# Designing a minibinder for Lolium flowering-promoting factor 1-like protein 5

The target is flowering-promoting factor 1-like protein 5 from the grass Lolium, or possibly one domain of it. The binding site spans several strands, an adjoining loop and a helical stretch.

Target sequence: MSAGGVWVFKNGTMELDHEAGTTKNALVYVPANETIRSLEMLERRLGSLGWERYYEDLAVVQLHKRDGSIDLISVPRDFSRLRSTHMYDIVVKNRDQFKVVDVPASGSTSSSTN

Starting minibinder, 94 residues: SLEAKLREAVEKLRIKALEYLEGKTDEEAVEEAIDEIIEELSDVVSKEQQKEAKKKMMKYVKKMLGLIPPEEKEEGVKPIIGQVTYQLRKVLNQ

A model of the two together, with the target as the first chain:
């Protein structure tokens, strides 16, 4: 058993399976030092930078700018499926506004007490 | 139709991008797939526009393929295909 390992409670459900589906990376909005935790938060910050919805369906949301840019951001509608490649795509298209950080698995340092 | 041909060419790019991330092919094969996309535009945009479109598309695709971990290939190619498709629509003004 490790601090960031799989915590499967024997009499519980598959709650850790839901947590295990999250990425080990996080997207941070730099001006506010704010970790993006939902599609709503992401769209709000992208909206403040001039991005607006271009297309959406049950699987994907796509955003573009009206300023003649050829850039398009594509993200999963289900935020839990956001992966590092989606985050890097956002960073590349918004210089200095976002960064990708490595998230230690469940506080891999001092939070290991039971 | 042109749209159908472009959609087919873009699908070939998606396949080559996946094969590249699997280690089954190289960057040259990805570039050839992009060349096929650009070739489908040859009757509707100028050679200068073709050259610029290829330059931008290659730069973006190469950068993203270098950032995608192989275990994330299926999700990782989706932004690439979305971007390429959008760029093509902007070129065609449709």
């Amino acid at each position: 058993m490790s601090a960031g390992g799989v915590w499967v409670f024997k009499n519980g459900t598959m709650e850790l399976d839901h947590e295990a589906g999250t990425t080990k990376n996080a997207l941070v909005y730099v001006p506010a030092n704010e970790t993006i935790r939902s599609l709503e938060m992401l769209e709000r910050r992208l909206g403040s930078l001039g991005w607006e919805r271009y297309y959406e369906d049950l699987a994907v949301v796509q955003l573009h700018k009206r300023d003649g840019s050829i850039d398009l951001i594509s993200v999963p509608r289900d935020f839990s499926r956001l992966r590092s490649t989606h985050m890097y795509d956002i960073v590349v298209k918004n210089r200095d506004q976002f960064k990708v950080v490595d998230v230690p698995a469940s506080g891999s340092t001092s939070s290991s007490t039971n | 139709s042109l749209e159908a041909k472009l959609r087919e060419a873009v699908e070939k790019l998606r396949i080559k991008a996946l094969e590249y991330l699997e280690g089954k092919t190289d960057e040259e094969a990805v570039e050839e797939a992009i060349d096929e996309i650009i070739e489908e535009l040859s009757d509707v945009v100028s050679k200068e526009q073709q050259k610029e479109a290829k330059k931008k598309m290659m730069k973006y695709v190469k950068k993203m393929l270098g950032l995608i971990p192989p275990e994330e290939k299926e999700e990782g190619v989706k932004p690439i295909i979305g971007q390429v498709t959008y760029q093509l629509r902007k070129v065609l003004n449709q």

The binder meets the site with helix 3, helix 4 and the loop between them. Below, target residues are labelled as such, and all others belong to the binder. Each variant is made from and compared with the template, meaning the best design so far. The structures are modelled, so read every effect on binding as a prediction rather than a measurement.

## Variant 1

D26→P changes a loop and A53→S changes helix 3. Neither original residue has a steady contact with the target. Should this variant be considered a downgrade from the starting design?

Result: No, it is a predicted upgrade and becomes the template. The new residues make no steady contact either, and P79 stops packing against target D89, so the contacts do not explain the gain.

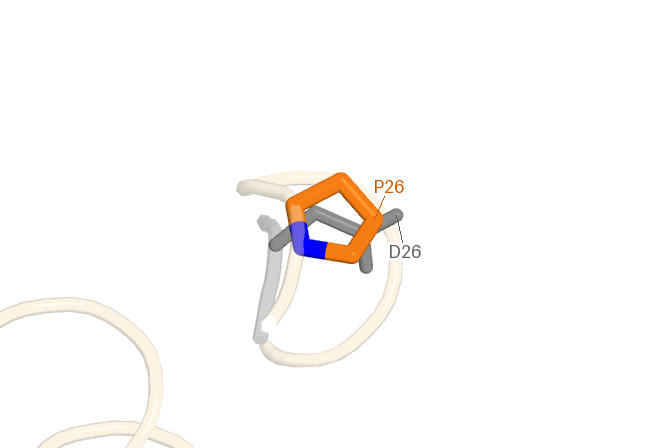
D26→P, with the old side chain gray and the new one orange; target residues, blue in close-ups, are too distant to be drawn here. Dashes in these pictures mark polar contacts in a single prediction; the description keeps to bonds found in a majority of the models.

## Variant 2

Y60→K replaces a helix 3 tyrosine that hydrogen-bonds to target D89 and K93. In helix 4, G82→L and K90→N replace residues that graze target Q62 and L72, and target S69 and I70, respectively. How would you describe the impact on binding?

Result: Strongly negative, by prediction, and the template stays. The binder can no longer be placed with confidence. Lysine at 60 may repel target K93, or leucine may crowd position 82.

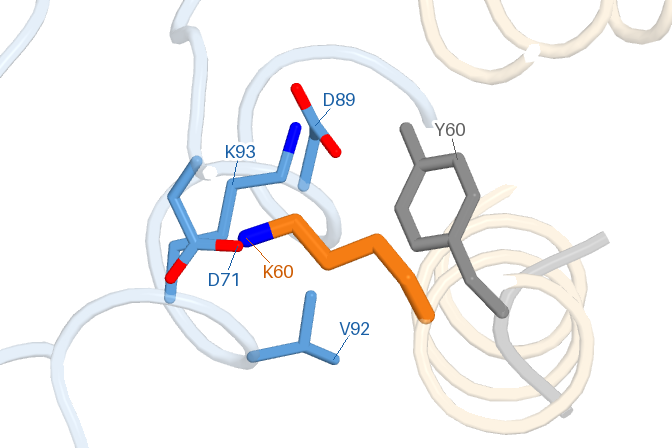
Y60→K laid onto the template's pose, with target D71, D89, V92 and K93.

## Variant 3

Q49→E in helix 3 and K73→P in helix 4 replace residues without steady target contacts. Q83→T changes a helix 4 glutamine that hydrogen-bonds to target K93 and the backbone of target I70 and L72. Claim: variant and template bind about equally. True or false?

Result: False; predicted binding is far worse, and no reliable pose emerges. Threonine may be too short to span glutamine's partners, and proline could disturb the start of helix 4.

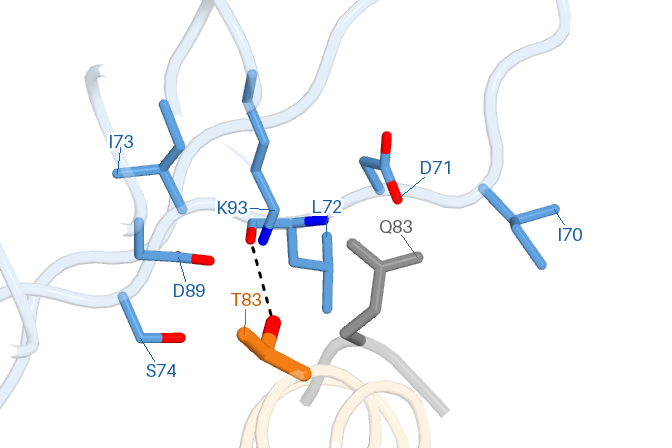
Q83→T among target residues including I70, D71, L72 and K93.

## Variant 4

K56→V in helix 3 and E72→N in the loop alter residues resting on target I70 and R83, respectively. Y86→A replaces a helix 4 tyrosine that lies against target Y54, H64, I70, D71 and L72 and hydrogen-bonds to that histidine. Is this a downgrade from the template?

Result: Yes, a large predicted downgrade, with no dependable bound arrangement. Alanine cannot cover the surface that the ring did, making position 86 the leading suspect among the three.

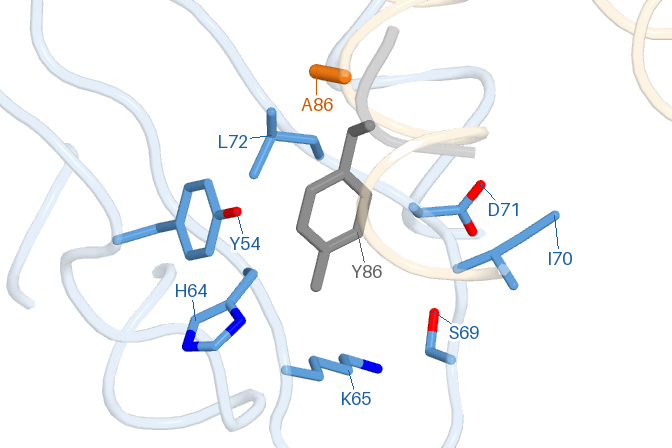
Y86→A beside target residues including Y54, H64, I70 and L72.

## Variant 5

L67→R changes a helix 3 leucine touching target Y88. In helix 4, Y86→S replaces the same broadly packed tyrosine, and R89→H replaces an arginine hydrogen-bonded to target Y54. What impact on binding would you expect?

Result: A severely negative one is predicted, and the pose is uncertain. Serine retains a hydroxyl but probably lacks the reach and surface of tyrosine. Added charge at 67 may also cost something.

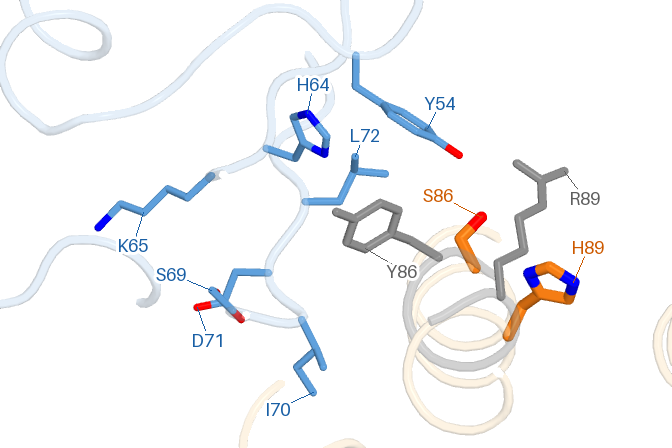
Y86→S and R89→H laid onto the template's pose, near target Y54, H64, I70 and L72.

## Variant 6

Q83→T returns, now with R89→E. The original glutamine bonds to the target's loop backbone and target K93, and the arginine to target Y54. Claim: this variant binds about as well as the template. True or false?

Result: False; it is predicted to bind worse. T83 keeps the bonds to target L72 and K93 but loses the one to target I70, while E89 only brushes target Y54. Q87 picks up a bond to the backbone of target I70, apparently too little to compensate for the two shortened side chains.

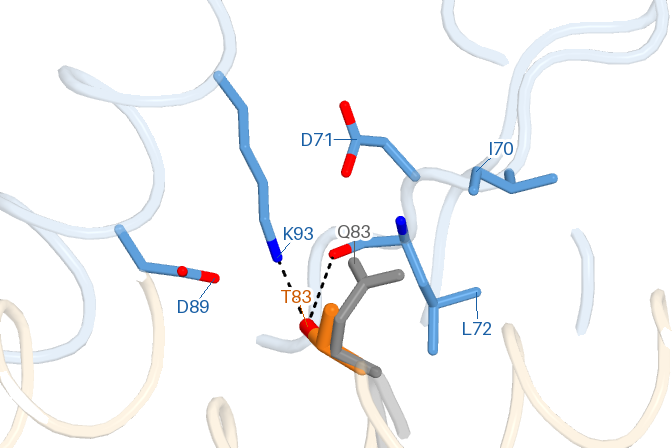
Q83→T with target I70, D71, L72, D89 and K93.

## Variant 7

Q83→H and R89→L revisit the helix 4 pair that bonds to target I70, L72, K93 and Y54. Should we count this variant as a downgrade?

Result: Yes, a steep one in the prediction. H83 touches target D71 and still bonds to target K93, but both backbone bonds vanish, and L89 hardly reaches target Y54. A rigid ring probably cannot reproduce the geometry of glutamine's amide, which can donate and accept hydrogen bonds along a backbone.

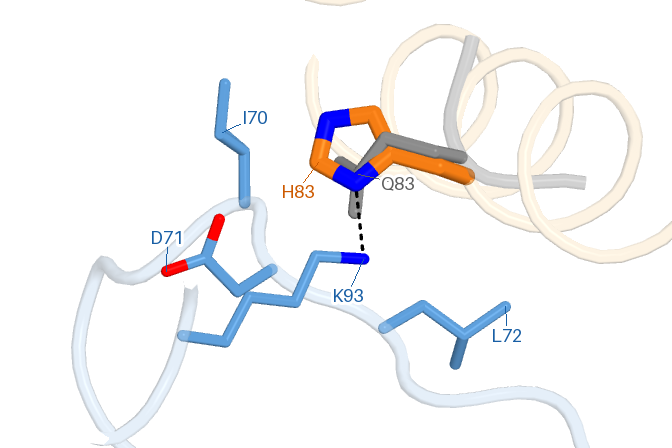
Q83→H with target I70, D71, L72 and K93.

## Variant 8

L67→F, I68→T and E75→R lie in and around the connecting loop. The leucine packs against target Y88, the isoleucine meets target T85, and the glutamate forms a salt bridge with target R81. How would you describe their impact on binding?

Result: Very negative, according to the prediction, which settles on no trustworthy pose. Arginine at 75 could turn attraction to target R81 into repulsion, while the other replacements may disturb nonpolar packing.

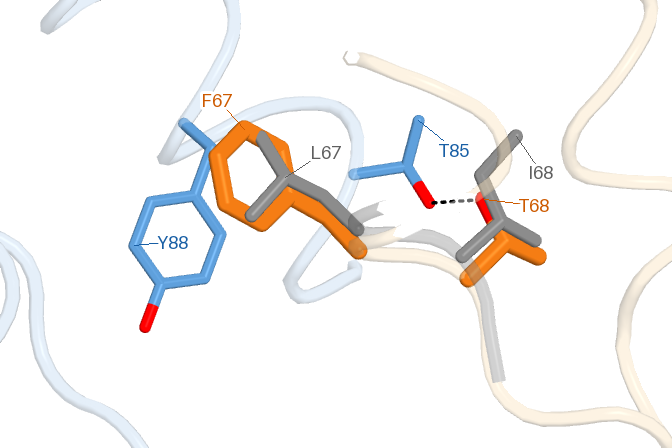
L67→F and I68→T with target T85 and Y88.

## Variant 9

K63→L changes a helix 3 residue lying against target V92, and I68→K changes the loop's contact with target T85. Claim: binding stays about the same. True or false?

Result: False; the variant is predicted to bind much worse. L63 still meets target V92, but K68 has no steady partner. The pose shifts, and Y60 loses its bond to target K93 while E72 leaves target R83. Losing the nonpolar contact at 68 may unseat the loop, though the two replacements are not separated here.

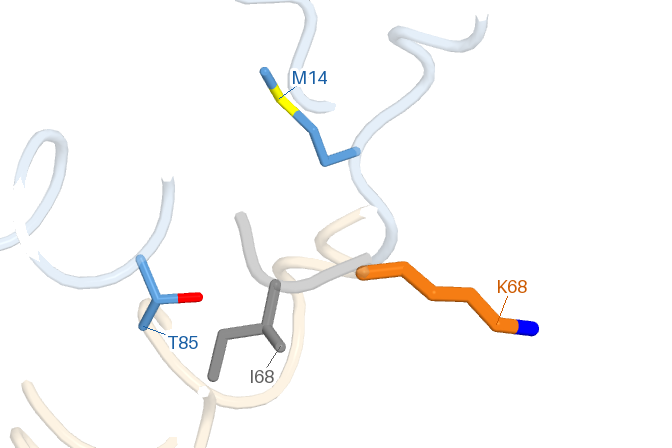
I68→K with target M14 and T85.

## Variant 10

L41→I changes a helix 2 residue with no steady target contact. I68→V shortens the side chain on target T85, and G82→A adds a methyl where helix 4 skims target Q62 and L72. Is this a downgrade from the template?

Result: No, a predicted upgrade, and all three replacements carry forward. V68 still rests on target T85, A82 also grazes target S74, and M64 gains packing against target Y88 and V92. Alanine favors helices more than glycine does and may steady helix 4, but the gain belongs to the set.

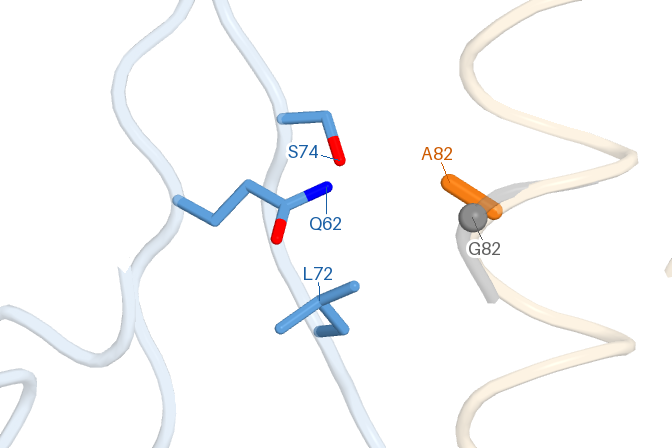
G82→A with target Q62, L72 and S74.

## Variant 11

Y60→I replaces the tyrosine bonded to target D89 and K93. M64→V shortens a helix 3 side chain spanning target T85, Y88, D89 and V92, and V68→T alters another contact with target T85. What is the likely impact on binding?

Result: Sharply negative, as modelled, without a credible pose. Isoleucine cannot make tyrosine's hydrogen bonds and valine lacks methionine's reach, so helix 3 probably fits the target's helical stretch less well.

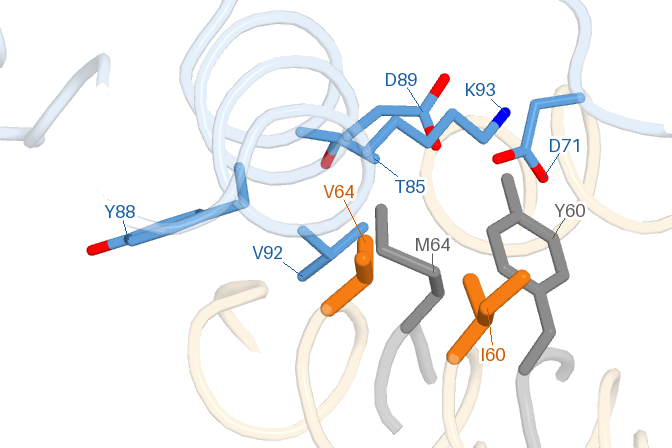
M64→V and Y60→I laid onto the template's pose, near target T85, Y88, D89, V92 and K93.

## Variant 12

K63→E reverses a charge beside target V92. E71→D shortens a loop residue with no steady partner, and P79→V replaces a helix 4 proline touching target H86. Claim: variant and template bind about equally. True or false?

Result: False; the variant is predicted to bind better and becomes the template. E63 keeps its packing and forms a salt bridge with target R95, while D71 forms one with target R83. V79 rests against target T85 and D89, and P69 and E72 now meet target S84. Complementary charges and a more regular helix may both help, though no replacement is tested alone.

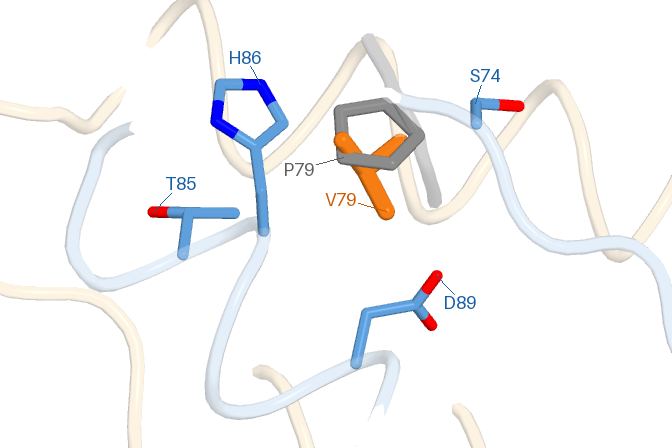
P79→V with target S74, T85, H86 and D89.

## Variant 13

V30→I, V68→I and V79→L each add one carbon. V30, in helix 2, has no steady contact, V68 now just brushes target T85, and V79 sits against target T85 and D89. Should this variant be considered a downgrade?

Result: No, essentially a lateral move in predicted binding, so the template stays. L79 additionally reaches target S74 and H86, I68 remains a light contact, and I30 makes none. Meanwhile P69 leaves target S84 and E72 loses a hydrogen bond to target T85, so gains and losses may cancel.

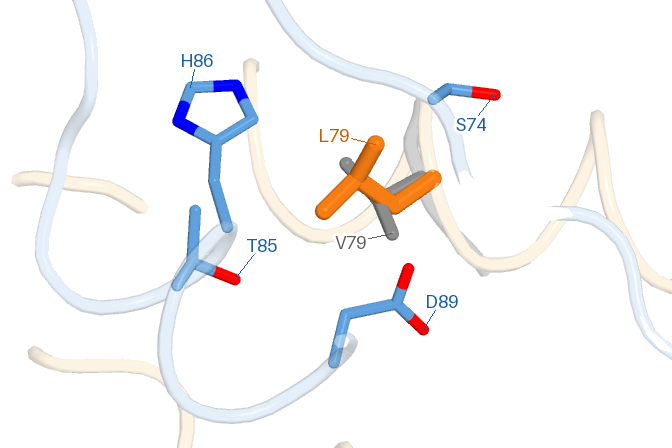
V79→L with target S74, T85, H86 and D89.

## Variant 14

E72→W replaces a loop glutamate that now forms a salt bridge with target R83 and hydrogen bonds with target S84 and T85. In helix 4, G76→Q enlarges a residue grazing target T85, and Y86→K replaces the ring beside target Y54 and H64. How would you describe the impact?

Result: Heavily negative for predicted binding, with the binder's placement unresolved. Tryptophan cannot supply glutamate's charge, and lysine lacks tyrosine's flat surface, so two separate anchors may be lost together.

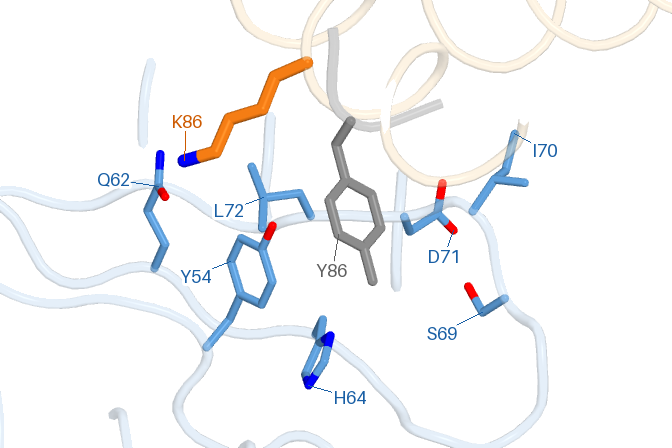
Y86→K laid onto the template's pose, near target Y54, Q62, H64, I70 and L72.

## Variant 15

Y60→E replaces the tyrosine that bonds to target D89 and lies on target V92 and K93. In helix 4, A82→M enlarges a residue skimming target Q62, L72 and S74, and Q87→F changes a contact with target I70. Claim: this variant matches the template in binding. True or false?

Result: False; its computed binding is worse. M82 packs against target S74 and F87 against target I70. E60 keeps the packing but loses the hydrogen bond and sits near target D71, where repulsion between like charges may outweigh any gains.

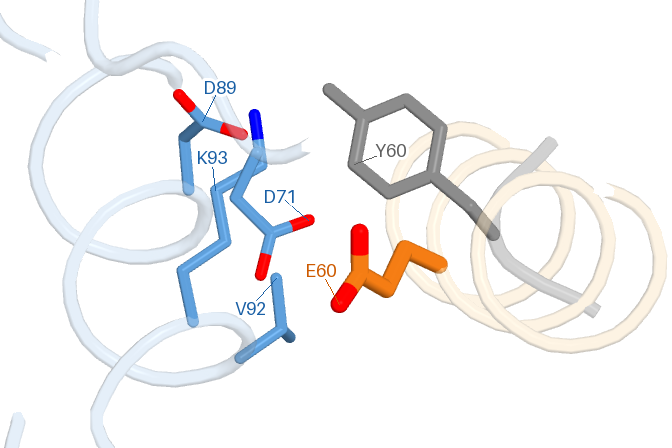
Y60→E with target D71, D89, V92 and K93.

## Variant 16

M64→L changes a contact with target D89. E72→M replaces the glutamate bonded to target R83, S84 and T85, and Q83→E puts a charge on the residue bonded to the target's loop backbone and target K93. Is this a downgrade?

Result: Yes, a major predicted downgrade, lacking a well-defined pose. Methionine cannot maintain the polar network at 72, and a charged glutamate at 83 cannot donate a hydrogen bond to a backbone carbonyl. Either loss could contribute.

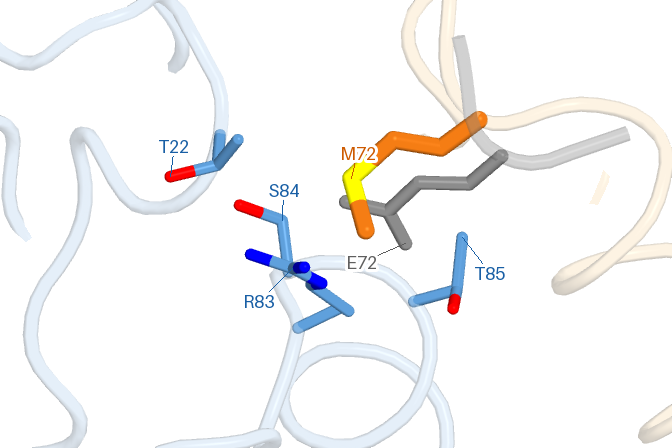
E72→M with target T22, R83, S84 and T85.

## Variant 17

Y60→N shrinks the side chain meeting target D89, V92 and K93. P69→Y replaces a loop proline on target S84, and K90→L replaces a lysine on target I70. What impact on binding do you expect?

Result: Negative, the prediction suggests. Y69 touches target S84 and Y88, and L90 stays on target I70, but N60 only skims target I70 and D71. E63 and M64 also lose packing, hinting that the ring at 60 helps seat helix 3.

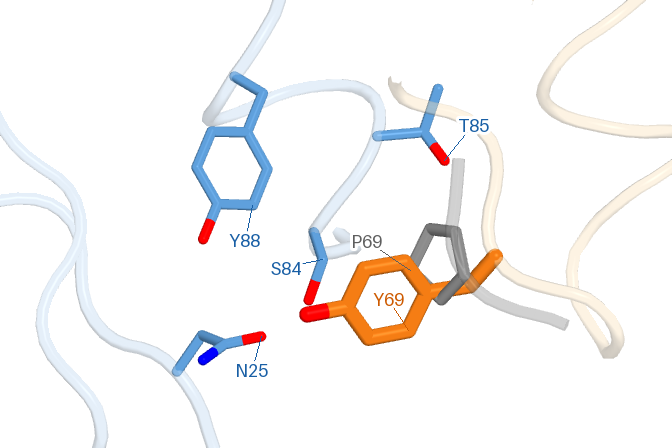
P69→Y with target N25, S84, T85 and Y88.

## Variant 18

P69→Q alters the contact with target S84. Q83→Y replaces the glutamine bonded to the target's loop backbone, and Y86→Q replaces the ring beside target Y54 and H64. Claim: variant and template bind about equally. True or false?

Result: False; far weaker binding is predicted, no convincing pose is found, and the template stays. Helix 4 still carries both amide and ring, but each probably needs its original position to meet its partners.

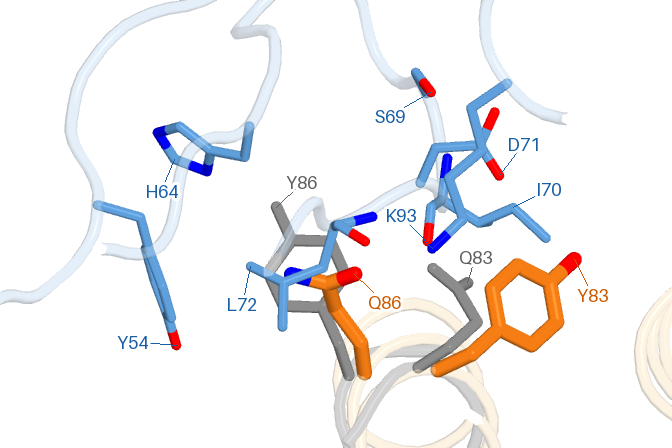
Y86→Q and Q83→Y laid onto the template's pose, near target Y54, H64, I70, L72 and K93.

## The best design and what this target wants

Variant 12 is the best overall, with far better predicted binding than the start and a confidently modelled interface. It carries D26→P, L41→I, A53→S, K63→E, I68→V, E71→D, P79→V and G82→A.

Final sequence: SLEAKLREAVEKLRIKALEYLEGKTPEEAVEEAIDEIIEEISDVVSKEQQKESKKKMMKYVKEMLGLVPPDEKEEGVKVIIAQVTYQLRKVLNQ

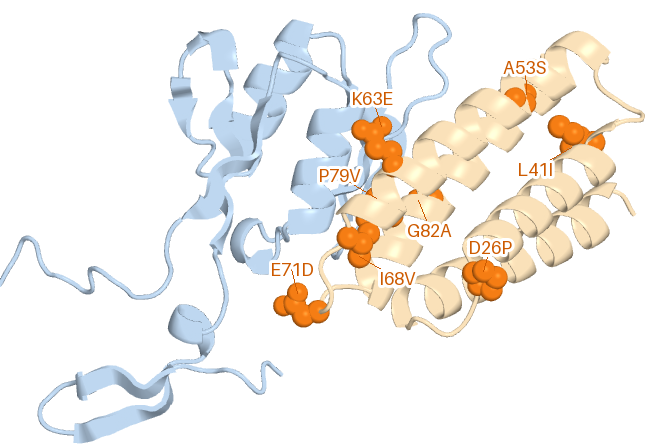
The final complex, with the target pale blue, the binder pale orange and side chains that differ from the start as orange spheres.

Because the replacements come in groups, preferences at single positions are inferences. On helix 4, the predictions favor tyrosine at 86, covering target Y54, H64 and the neighboring loop, and glutamine at 83, bonding to the backbone of target I70 and L72. Every variant that changes either fares worse. Alanine suits 82, and valine or leucine suits 79.

On helix 3, the predictions favor tyrosine at 60, methionine at 64 and leucine at 67 against the target's helical stretch, followed by valine or isoleucine at loop position 68. They also favor acidic side chains facing the target's arginines: E63 for target R95, and D71 and E72 for target R83.

The changes to avoid, on these predictions, are removing the rings at 60 and 86, replacing the amide at 83, neutralizing 72, making 68 polar and placing a large side chain at 82. Extra packing elsewhere does not appear to make up for losing these well-matched contacts.